Editing a nanobody against a Natrialbaceae ester cyclase

The starting design was a 114-residue nanobody with no settled place on its target, an ester cyclase from Natrialbaceae: the modelling could not say with confidence how it sat. All structures and binding effects described here were inferred by computation, and none was observed in an experiment.

The target, possibly one domain of the full protein: MDEDMTFSDPLTEVEGLDDYKDLMRGRLSALPDTDAEFHEIVAEDDVVVVHFTYRGTHEGEYKGIEPTGNKVEGTAVMIDRLKDGKIVERTEEFDTLSWFQQLGVNPAEI

The starting nanobody: QVQLVETGGGLVQPGGSLRLSCTASGFTFSKYPMTWYRQAPGKQRELVAVILSGNGAANYTDSVRGRFTISRDNTKNMVYLQMNSLKPEDTAVYYCNVYFGDSWGQGTQVTVSS

The predicted pose of the binder on its target:
Amino acid sequence: MDEDMTFSDPLTEVEGLDDYKDLMRGRLSALPDTDAEFHEIVAEDDVVVVHFTYRGTHEGEYKGIEPTGNKVEGTAVMIDRLKDGKIVERTEEFDTLSWFQQLGVNPAEI
Amino acid sequence: QVQLVETGGGLVQPGGSLRLSCTASGFTFSKYPMTWYRQAPGKQRELVAVILSGNGAANYTDSVRGRFTISRDNTKNMVYLQMNSLKPEDTAVYYCNVYFGDSWGQGTQVTVSS
């Protein structure tokens, strides 16, 4: 990944590789058994699109939500733009309603 | 530490074939998509092929589709690139990597020339 890469998903925007690594570290701390099952990958020019299922168990604090022990599963699409073999931009799309409901959080009460 | 060792390059004539191999270590190989890239002199490194974890689906850039085949052997932690109908424009150093990886091997030189 490029040092100046950008990342966005429906909840978070990050600039720079160090901040992206911190975000991923926080996710792994909260769901240490995080796993991904890849369904489809499409590559055209400098763009790669990946469709996958994420899975994990909520075993640590995440964004102020105490661990619930709940299993979380959903699908996501990741869109990467590459330059010189490095990811310079990553966008991830997933169903935030489903995500919060599985963590036991009422999205209307955010 | 992630380590990647590419082998199998060489000099071939146009229309020839080569099979590249990549040995990977330092991570749980079977969980990650694997990729082949290439870089010709004075050009940016470009994506060639990608294969999903397991014996999953593969995808290719248009310039190699139908001529190159990526495969993997999760029991040996190896990725392969079968290159058929080689053209002079396929001349490059070829690299493998974990799709999300930022560690690189030395690559393997492929030269297609009369």

Residues are numbered sequentially along each chain, with no antibody numbering scheme. Every edit was made to the nanobody, and each step was compared with the current lead, the best design up to that point.

The first step combined Lys31Phe in CDR1 with Tyr99Asn in CDR3, and it ranked lower than the start. It traded a positive charge for an aromatic ring in one loop, and a ring for a small amide in the other. Neither design had a reliable placement, so contacts could not explain the drop.

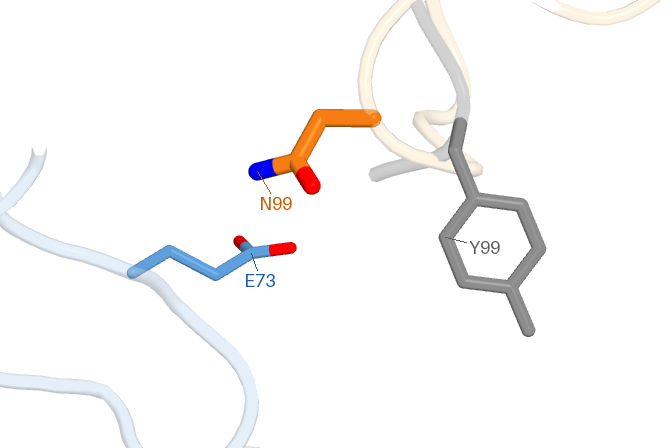
Tyr99Asn and target Glu73, with the old binder laid onto the new pose; in close-ups the old side chain is gray, the new one orange and the target's residues blue. In every panel, a dashed line is a polar contact in that particular model; the text counts only contacts that most of the models share.

Pro33Ile in CDR1 and Phe100Glu in CDR3 came next, and computed binding went up sharply. The nanobody now had a definite position. Ile33 lay against Phe38, Ile41 and Val50, a hydrophobic patch on the target's strands, while Glu100 touched target Met1 and formed a salt bridge with target Arg90. Both matches made chemical sense, one greasy and one charged, though the credit could not be divided between them. This design became the current lead.

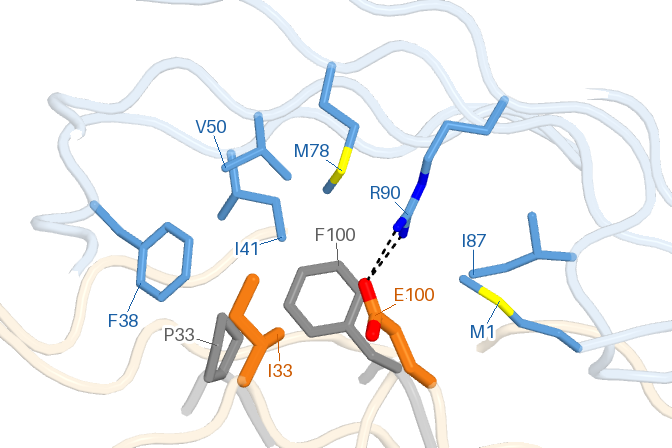
Phe100Glu and Pro33Ile with target Met1, Phe38, Ile41, Val50, Met78, Ile87 and Arg90.

Asn55Trp, in CDR2, was computed to be unfavorable. The asparagine had made a hydrogen bond to the backbone of target His39, whereas the tryptophan found no lasting contact. A small polar side chain seemed better suited to this exposed piece of backbone than a large ring.

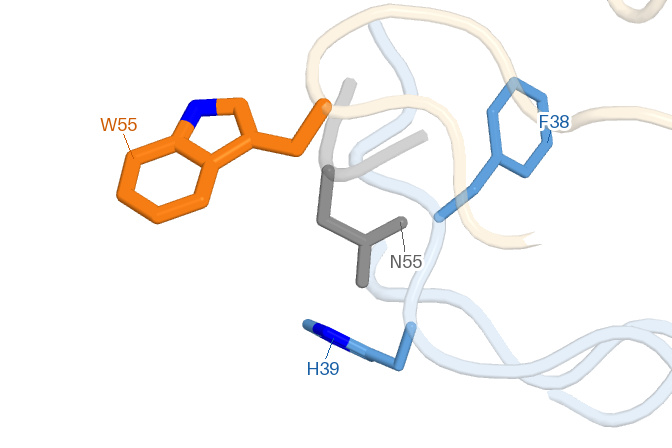
Asn55Trp with target Phe38 and His39.

With Ser53Tyr in CDR2 and Glu100Pro in CDR3, the design ranked far worse. Ser53 had only grazed target Phe38, but Glu100 had supplied the salt bridge to Arg90, and the variant could no longer be placed reliably. Proline removed the charge and constrained the loop, while tyrosine added considerable bulk. Either could have been responsible.

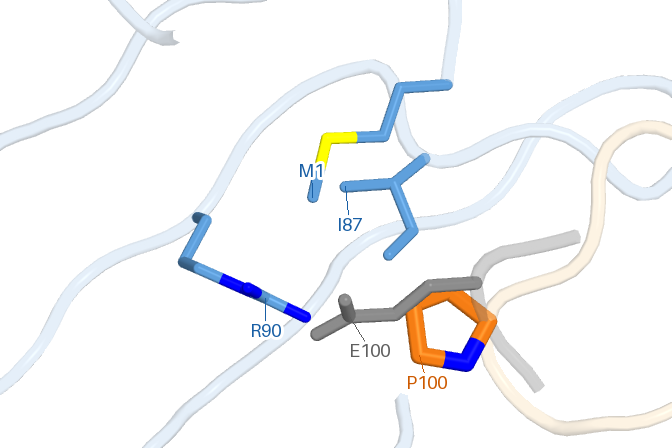
Glu100Pro with target Met1, Ile87 and Arg90.

Pairing Ile33Leu with Asp102Gly in CDR3 sent computed binding down steeply. Leu33 still met target Phe38 but no longer reached Ile41 or Val50. Gly102 had no side chain to replace the aspartate's hydrogen bond to the backbone of target Met1, and the nanobody's Asn55 also lost its bond to His39. The damage was spread across all three CDRs and could not be assigned to one edit.

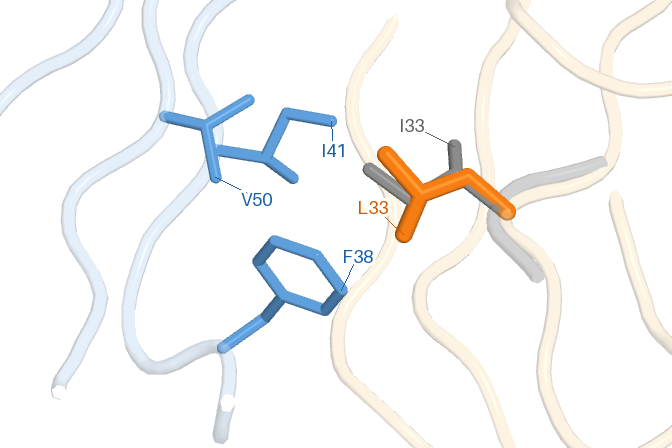
Ile33Leu with target Phe38, Ile41 and Val50.

Leu52Glu and Ser53Ala, neighbors in CDR2, together ranked much lower. Leu52 had stretched along target Phe38, His39, Glu40 and Ile41; glutamate kept only Phe38, and Ala53 made no consistent contact. The nanobody's framework Tyr37 gained a contact with target Leu82, but Ile33 lost target Val50 and the Asn55 hydrogen bond disappeared. A negative charge was plausibly a poor fit beside hydrophobic residues and the acidic Glu40.

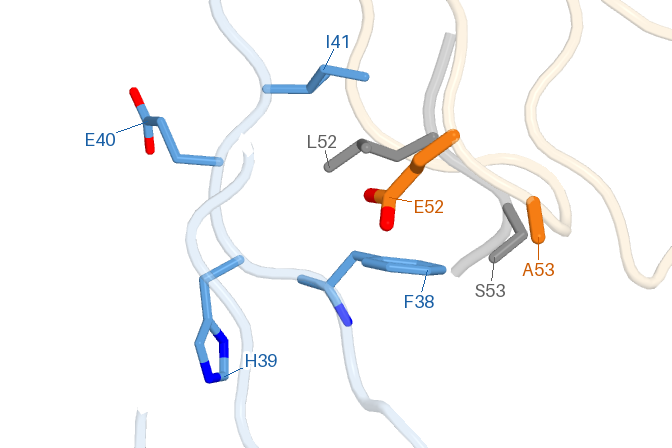
Leu52Glu and Ser53Ala with target Phe38, His39, Glu40 and Ile41.

The next step, Ile33Lys with Leu52Phe, was computed to be strongly unfavorable. Both original side chains had rested on target Phe38 and Ile41, and without them the nanobody had no dependable position. Burying a charged lysine there would probably be costly, and a rigid phenyl ring might not fit where leucine had.

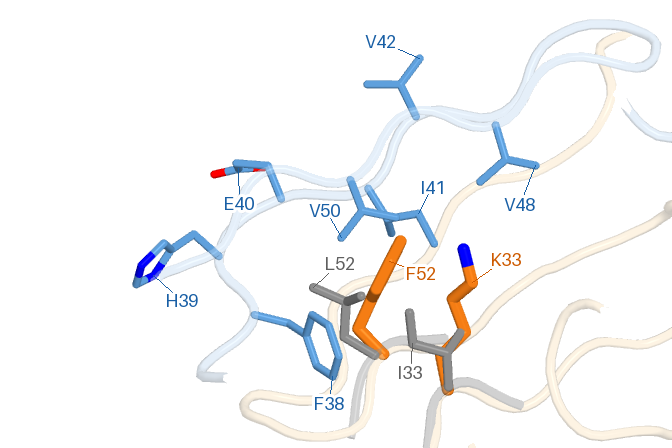
Leu52Phe and Ile33Lys, with the variant laid onto the earlier design's pose, beside target Phe38, His39, Glu40, Ile41, Val42, Val48 and Val50.

Ile33Tyr on its own ranked far below the current lead. Where isoleucine had nestled among target Phe38, Ile41 and Val50, tyrosine left the whole placement uncertain. This single edit showed how sensitive position 33 was, and suggested that the patch had little room for a broad ring with a polar tip.

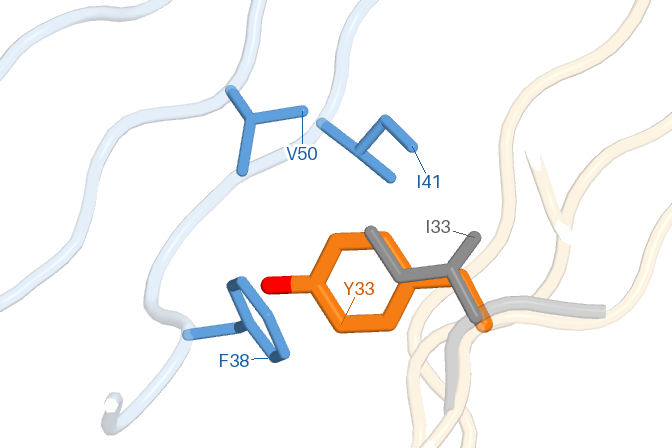
Ile33Tyr, with the variant laid onto the earlier design's pose, beside target Phe38, Ile41 and Val50.

Leu52Ile was then tried with Tyr99Met, and the pair ranked higher. Ile52 kept target Phe38, His39 and Ile41 but let go of Glu40. Met99 stayed against target Val48 and Asp80, giving up the tyrosine's contacts with Leu82 and Ile87 and its hydrogen bond to Asp80. A shrinking set of contacts did not explain the gain, although isoleucine, which branches close to the backbone, may have steadied CDR2. Both edits were carried into the new lead.

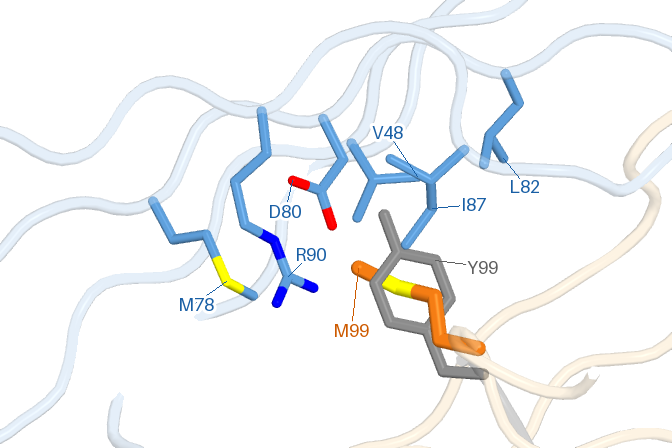
Tyr99Met with target Val48, Met78, Asp80, Leu82, Ile87 and Arg90.

Computed binding went down with Lys31Arg and Ala57Leu. Locally, each looked helpful: Arg31 formed a salt bridge with target Asp35, which the lysine had only brushed, and Leu57 in CDR2 leaned on target His39 more firmly than alanine had. Elsewhere, however, the nanobody's Leu47 lost target Leu82, Ile52 lost His39, and the Asn55 hydrogen bond broke. The new contacts apparently did not make up for those displaced.

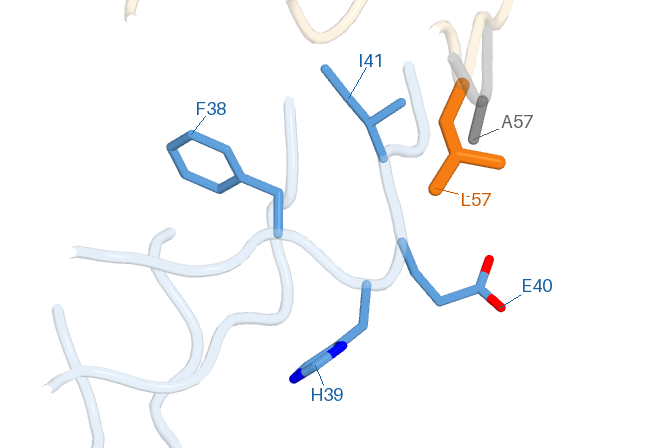
Ala57Leu with target Phe38, His39, Glu40 and Ile41.

Ile33Leu returned alongside Asn59Gln in CDR2, and the design ranked much worse. Gln59 preserved the asparagine's hydrogen bond to the backbone of target Ile41 and extended its contact from Val42 to Ile41 and Ala43. Leu33 again touched only Phe38, and the framework's Arg45 lost a salt bridge with target Asp84. The repeated retreat from the hydrophobic patch made leucine a suspect, though it was never tested alone.

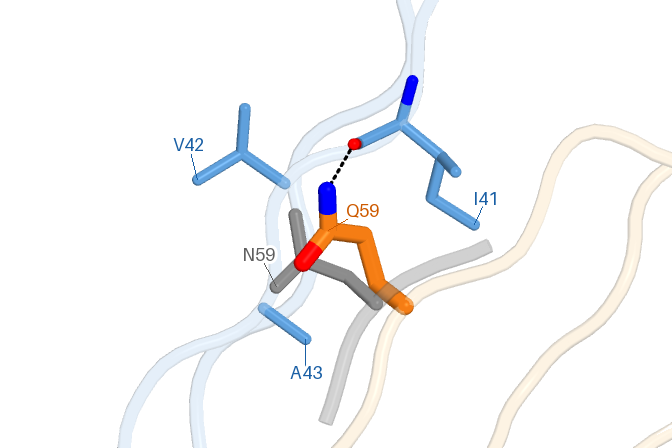
Asn59Gln with target Ile41, Val42 and Ala43.

Ile52Trp proved highly unfavorable in the computation. The isoleucine's fit against target Phe38, His39 and Ile41 gave way to a complex with no trustworthy arrangement. Tryptophan is hydrophobic too, but it was probably too large for this spot.

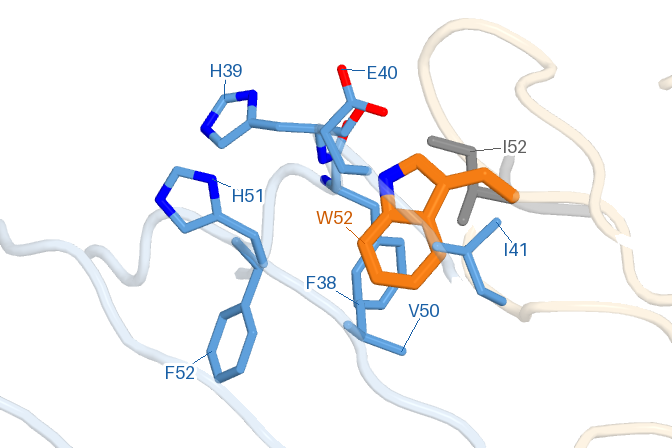
Ile52Trp, with the variant laid onto the earlier design's pose, beside target Phe38, His39, Glu40, Ile41, Val50, His51 and Phe52.

Ser53Asp together with Gly101Tyr in CDR3 ranked far lower. The original residues had made only glancing contact, with target Phe38 and Met1 respectively, yet the variant had no clear position. A charge beside Phe38 may have been unwelcome, or CDR3 may have needed the flexibility of glycine.

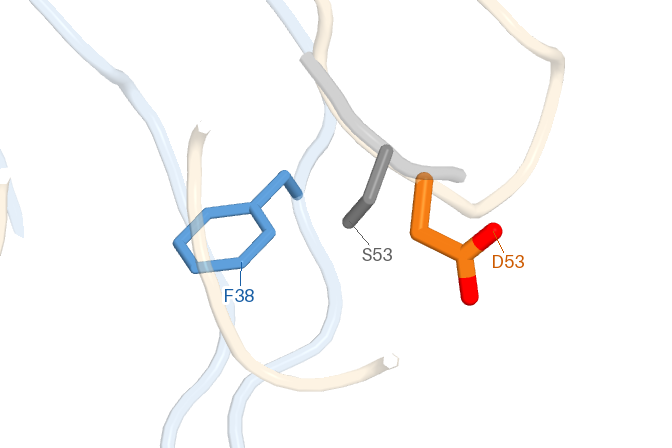
Ser53Asp with target Phe38.

Ile52Leu restored the starting residue, and computed binding fell a long way. The contacts with target Phe38, His39 and Ile41 gave way to an uncertain placement, even though leucine had sat well here when position 99 was tyrosine. So Tyr99Met alone had not produced the earlier gain: with Met99 present, the design depended on the change at 52. Since leucine and isoleucine are the same size, shape was the likely difference.

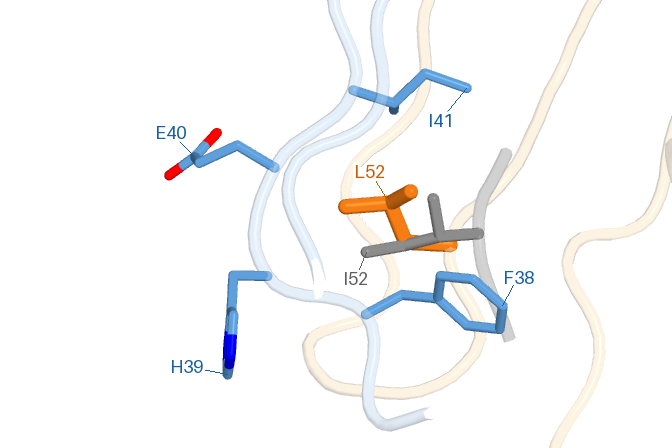
Ile52Leu with target Phe38, His39, Glu40 and Ile41.

The single edit Ile33Met ranked well below the current lead, by a large margin. Methionine reached target Phe38 and Val50 but missed Ile41, and the nanobody's Asn55 lost its hydrogen bond to His39. Being hydrophobic was evidently not enough; a flexible, unbranched chain seemed unable to fill the patch as isoleucine did.

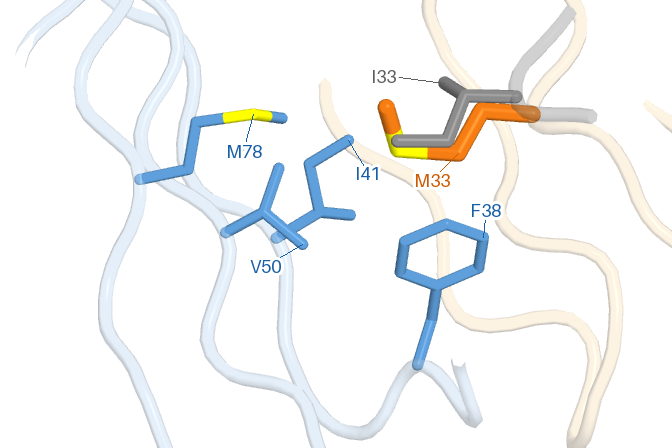
Ile33Met with target Phe38, Ile41, Val50 and Met78.

Ser53Pro was computed to be favorable. Serine had scarcely reached target Phe38, whereas proline rested against it. Proline's compact, nonpolar ring suits an aromatic face, and it may also have stiffened CDR2 in a useful shape. The edit joined the current lead.

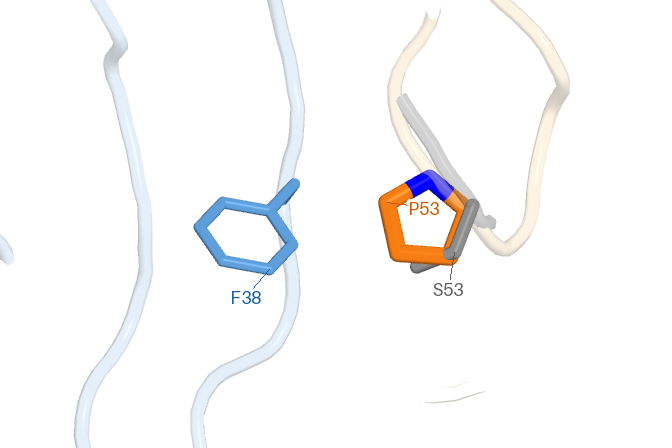
Ser53Pro with target Phe38.

When Ile52Phe was combined with Gly101Ser, the design ranked far worse. Ile52 had lain along target Phe38, His39 and Ile41, and Gly101 had lightly touched Met1; afterward the nanobody's position was unresolved. This agreed with the earlier results for aromatic rings at 52, but the loss of glycine could also have contributed.

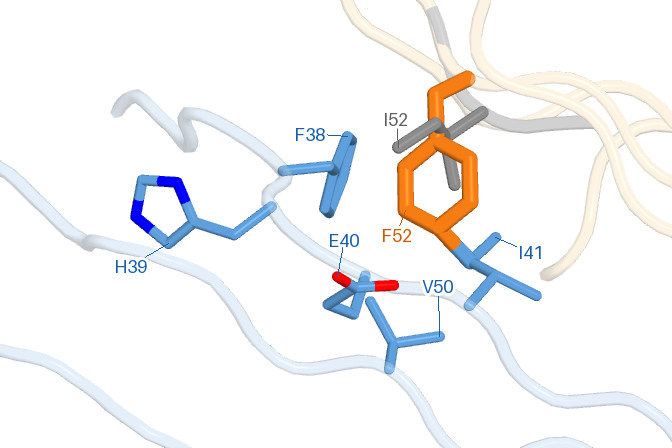
Ile52Phe with target Phe38, His39, Glu40, Ile41 and Val50.

Asn59Ser raised computed binding. Asparagine had hydrogen-bonded to the backbone of target Ile41 and touched Val42. Serine kept Val42, added Ala43, and made its hydrogen bond to the Ala43 backbone instead. The shorter side chain may have let CDR2 lie more comfortably along this strand, and the edit was kept.

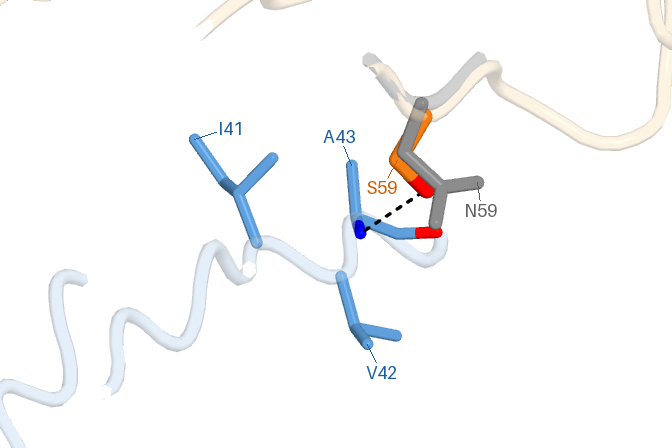
Asn59Ser with target Ile41, Val42 and Ala43.

Ile52Val ranked about level with the current lead, which stayed in place. Valine held on to target Phe38 and Ile41 while losing His39. It shares isoleucine's branch at the beta carbon, which suggested that this shape mattered more than the extra reach.

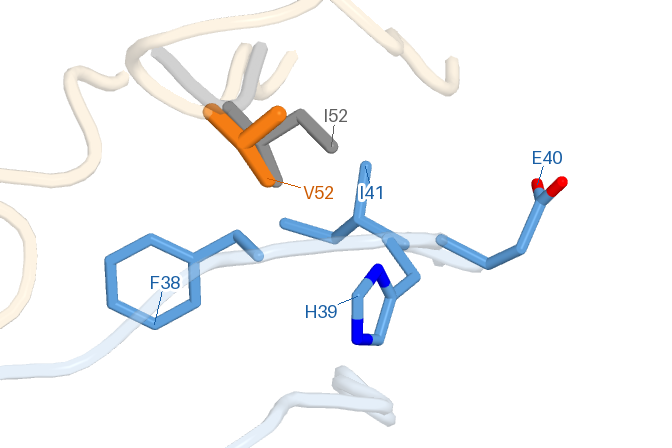
Ile52Val with target Phe38, His39, Glu40 and Ile41.

The best design overall carried Pro33Ile, Leu52Ile, Ser53Pro, Asn59Ser, Tyr99Met and Phe100Glu. It ranked far higher than the start and had a confidently predicted interface.

Its sequence: QVQLVETGGGLVQPGGSLRLSCTASGFTFSKYIMTWYRQAPGKQRELVAVIIPGNGAASYTDSVRGRFTISRDNTKNMVYLQMNSLKPEDTAVYYCNVMEGDSWGQGTQVTVSS

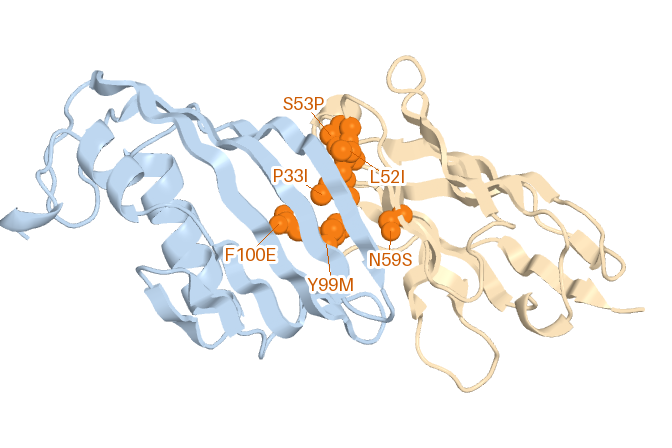
The whole final complex, with the target pale blue, the binder pale orange and the side chains that differ from the start as orange spheres.

On this target, the predictions favored close-fitting, nonpolar side chains over the patch formed by Phe38, Ile41 and Val50. That meant isoleucine at nanobody position 33, isoleucine or valine at 52, and proline at 53 against Phe38. Beside the patch, they favored small polar residues that could bond to the target's backbone: Asn55 to His39 and Ser59 to Ala43.

In the favored design, CDR3 set Met99 against target Val48 and Asp80, paired the negative charge of Glu100 with Arg90, and bonded Asp102 to the backbone of Met1, though none of these was shown to help on its own. Around the rim, the nanobody's Lys31 ended up in a salt bridge with target Asp35, and its framework residues Tyr37, Gln44, Arg45, Leu47 and Trp104 covered the target from Leu82 to Gly85.

The predictions argued most clearly against large rings at 33, 52 and 55, methionine at 33, and leucine at 52 alongside Met99. Leucine at 33, charges at 33, 52 or 53, and replacements for Gly101 also accompanied large losses, though only in paired edits. Above all, the modelled interface favored compact, beta-branched side chains at its hydrophobic center, where even a similar residue of the wrong shape could unsettle the whole complex.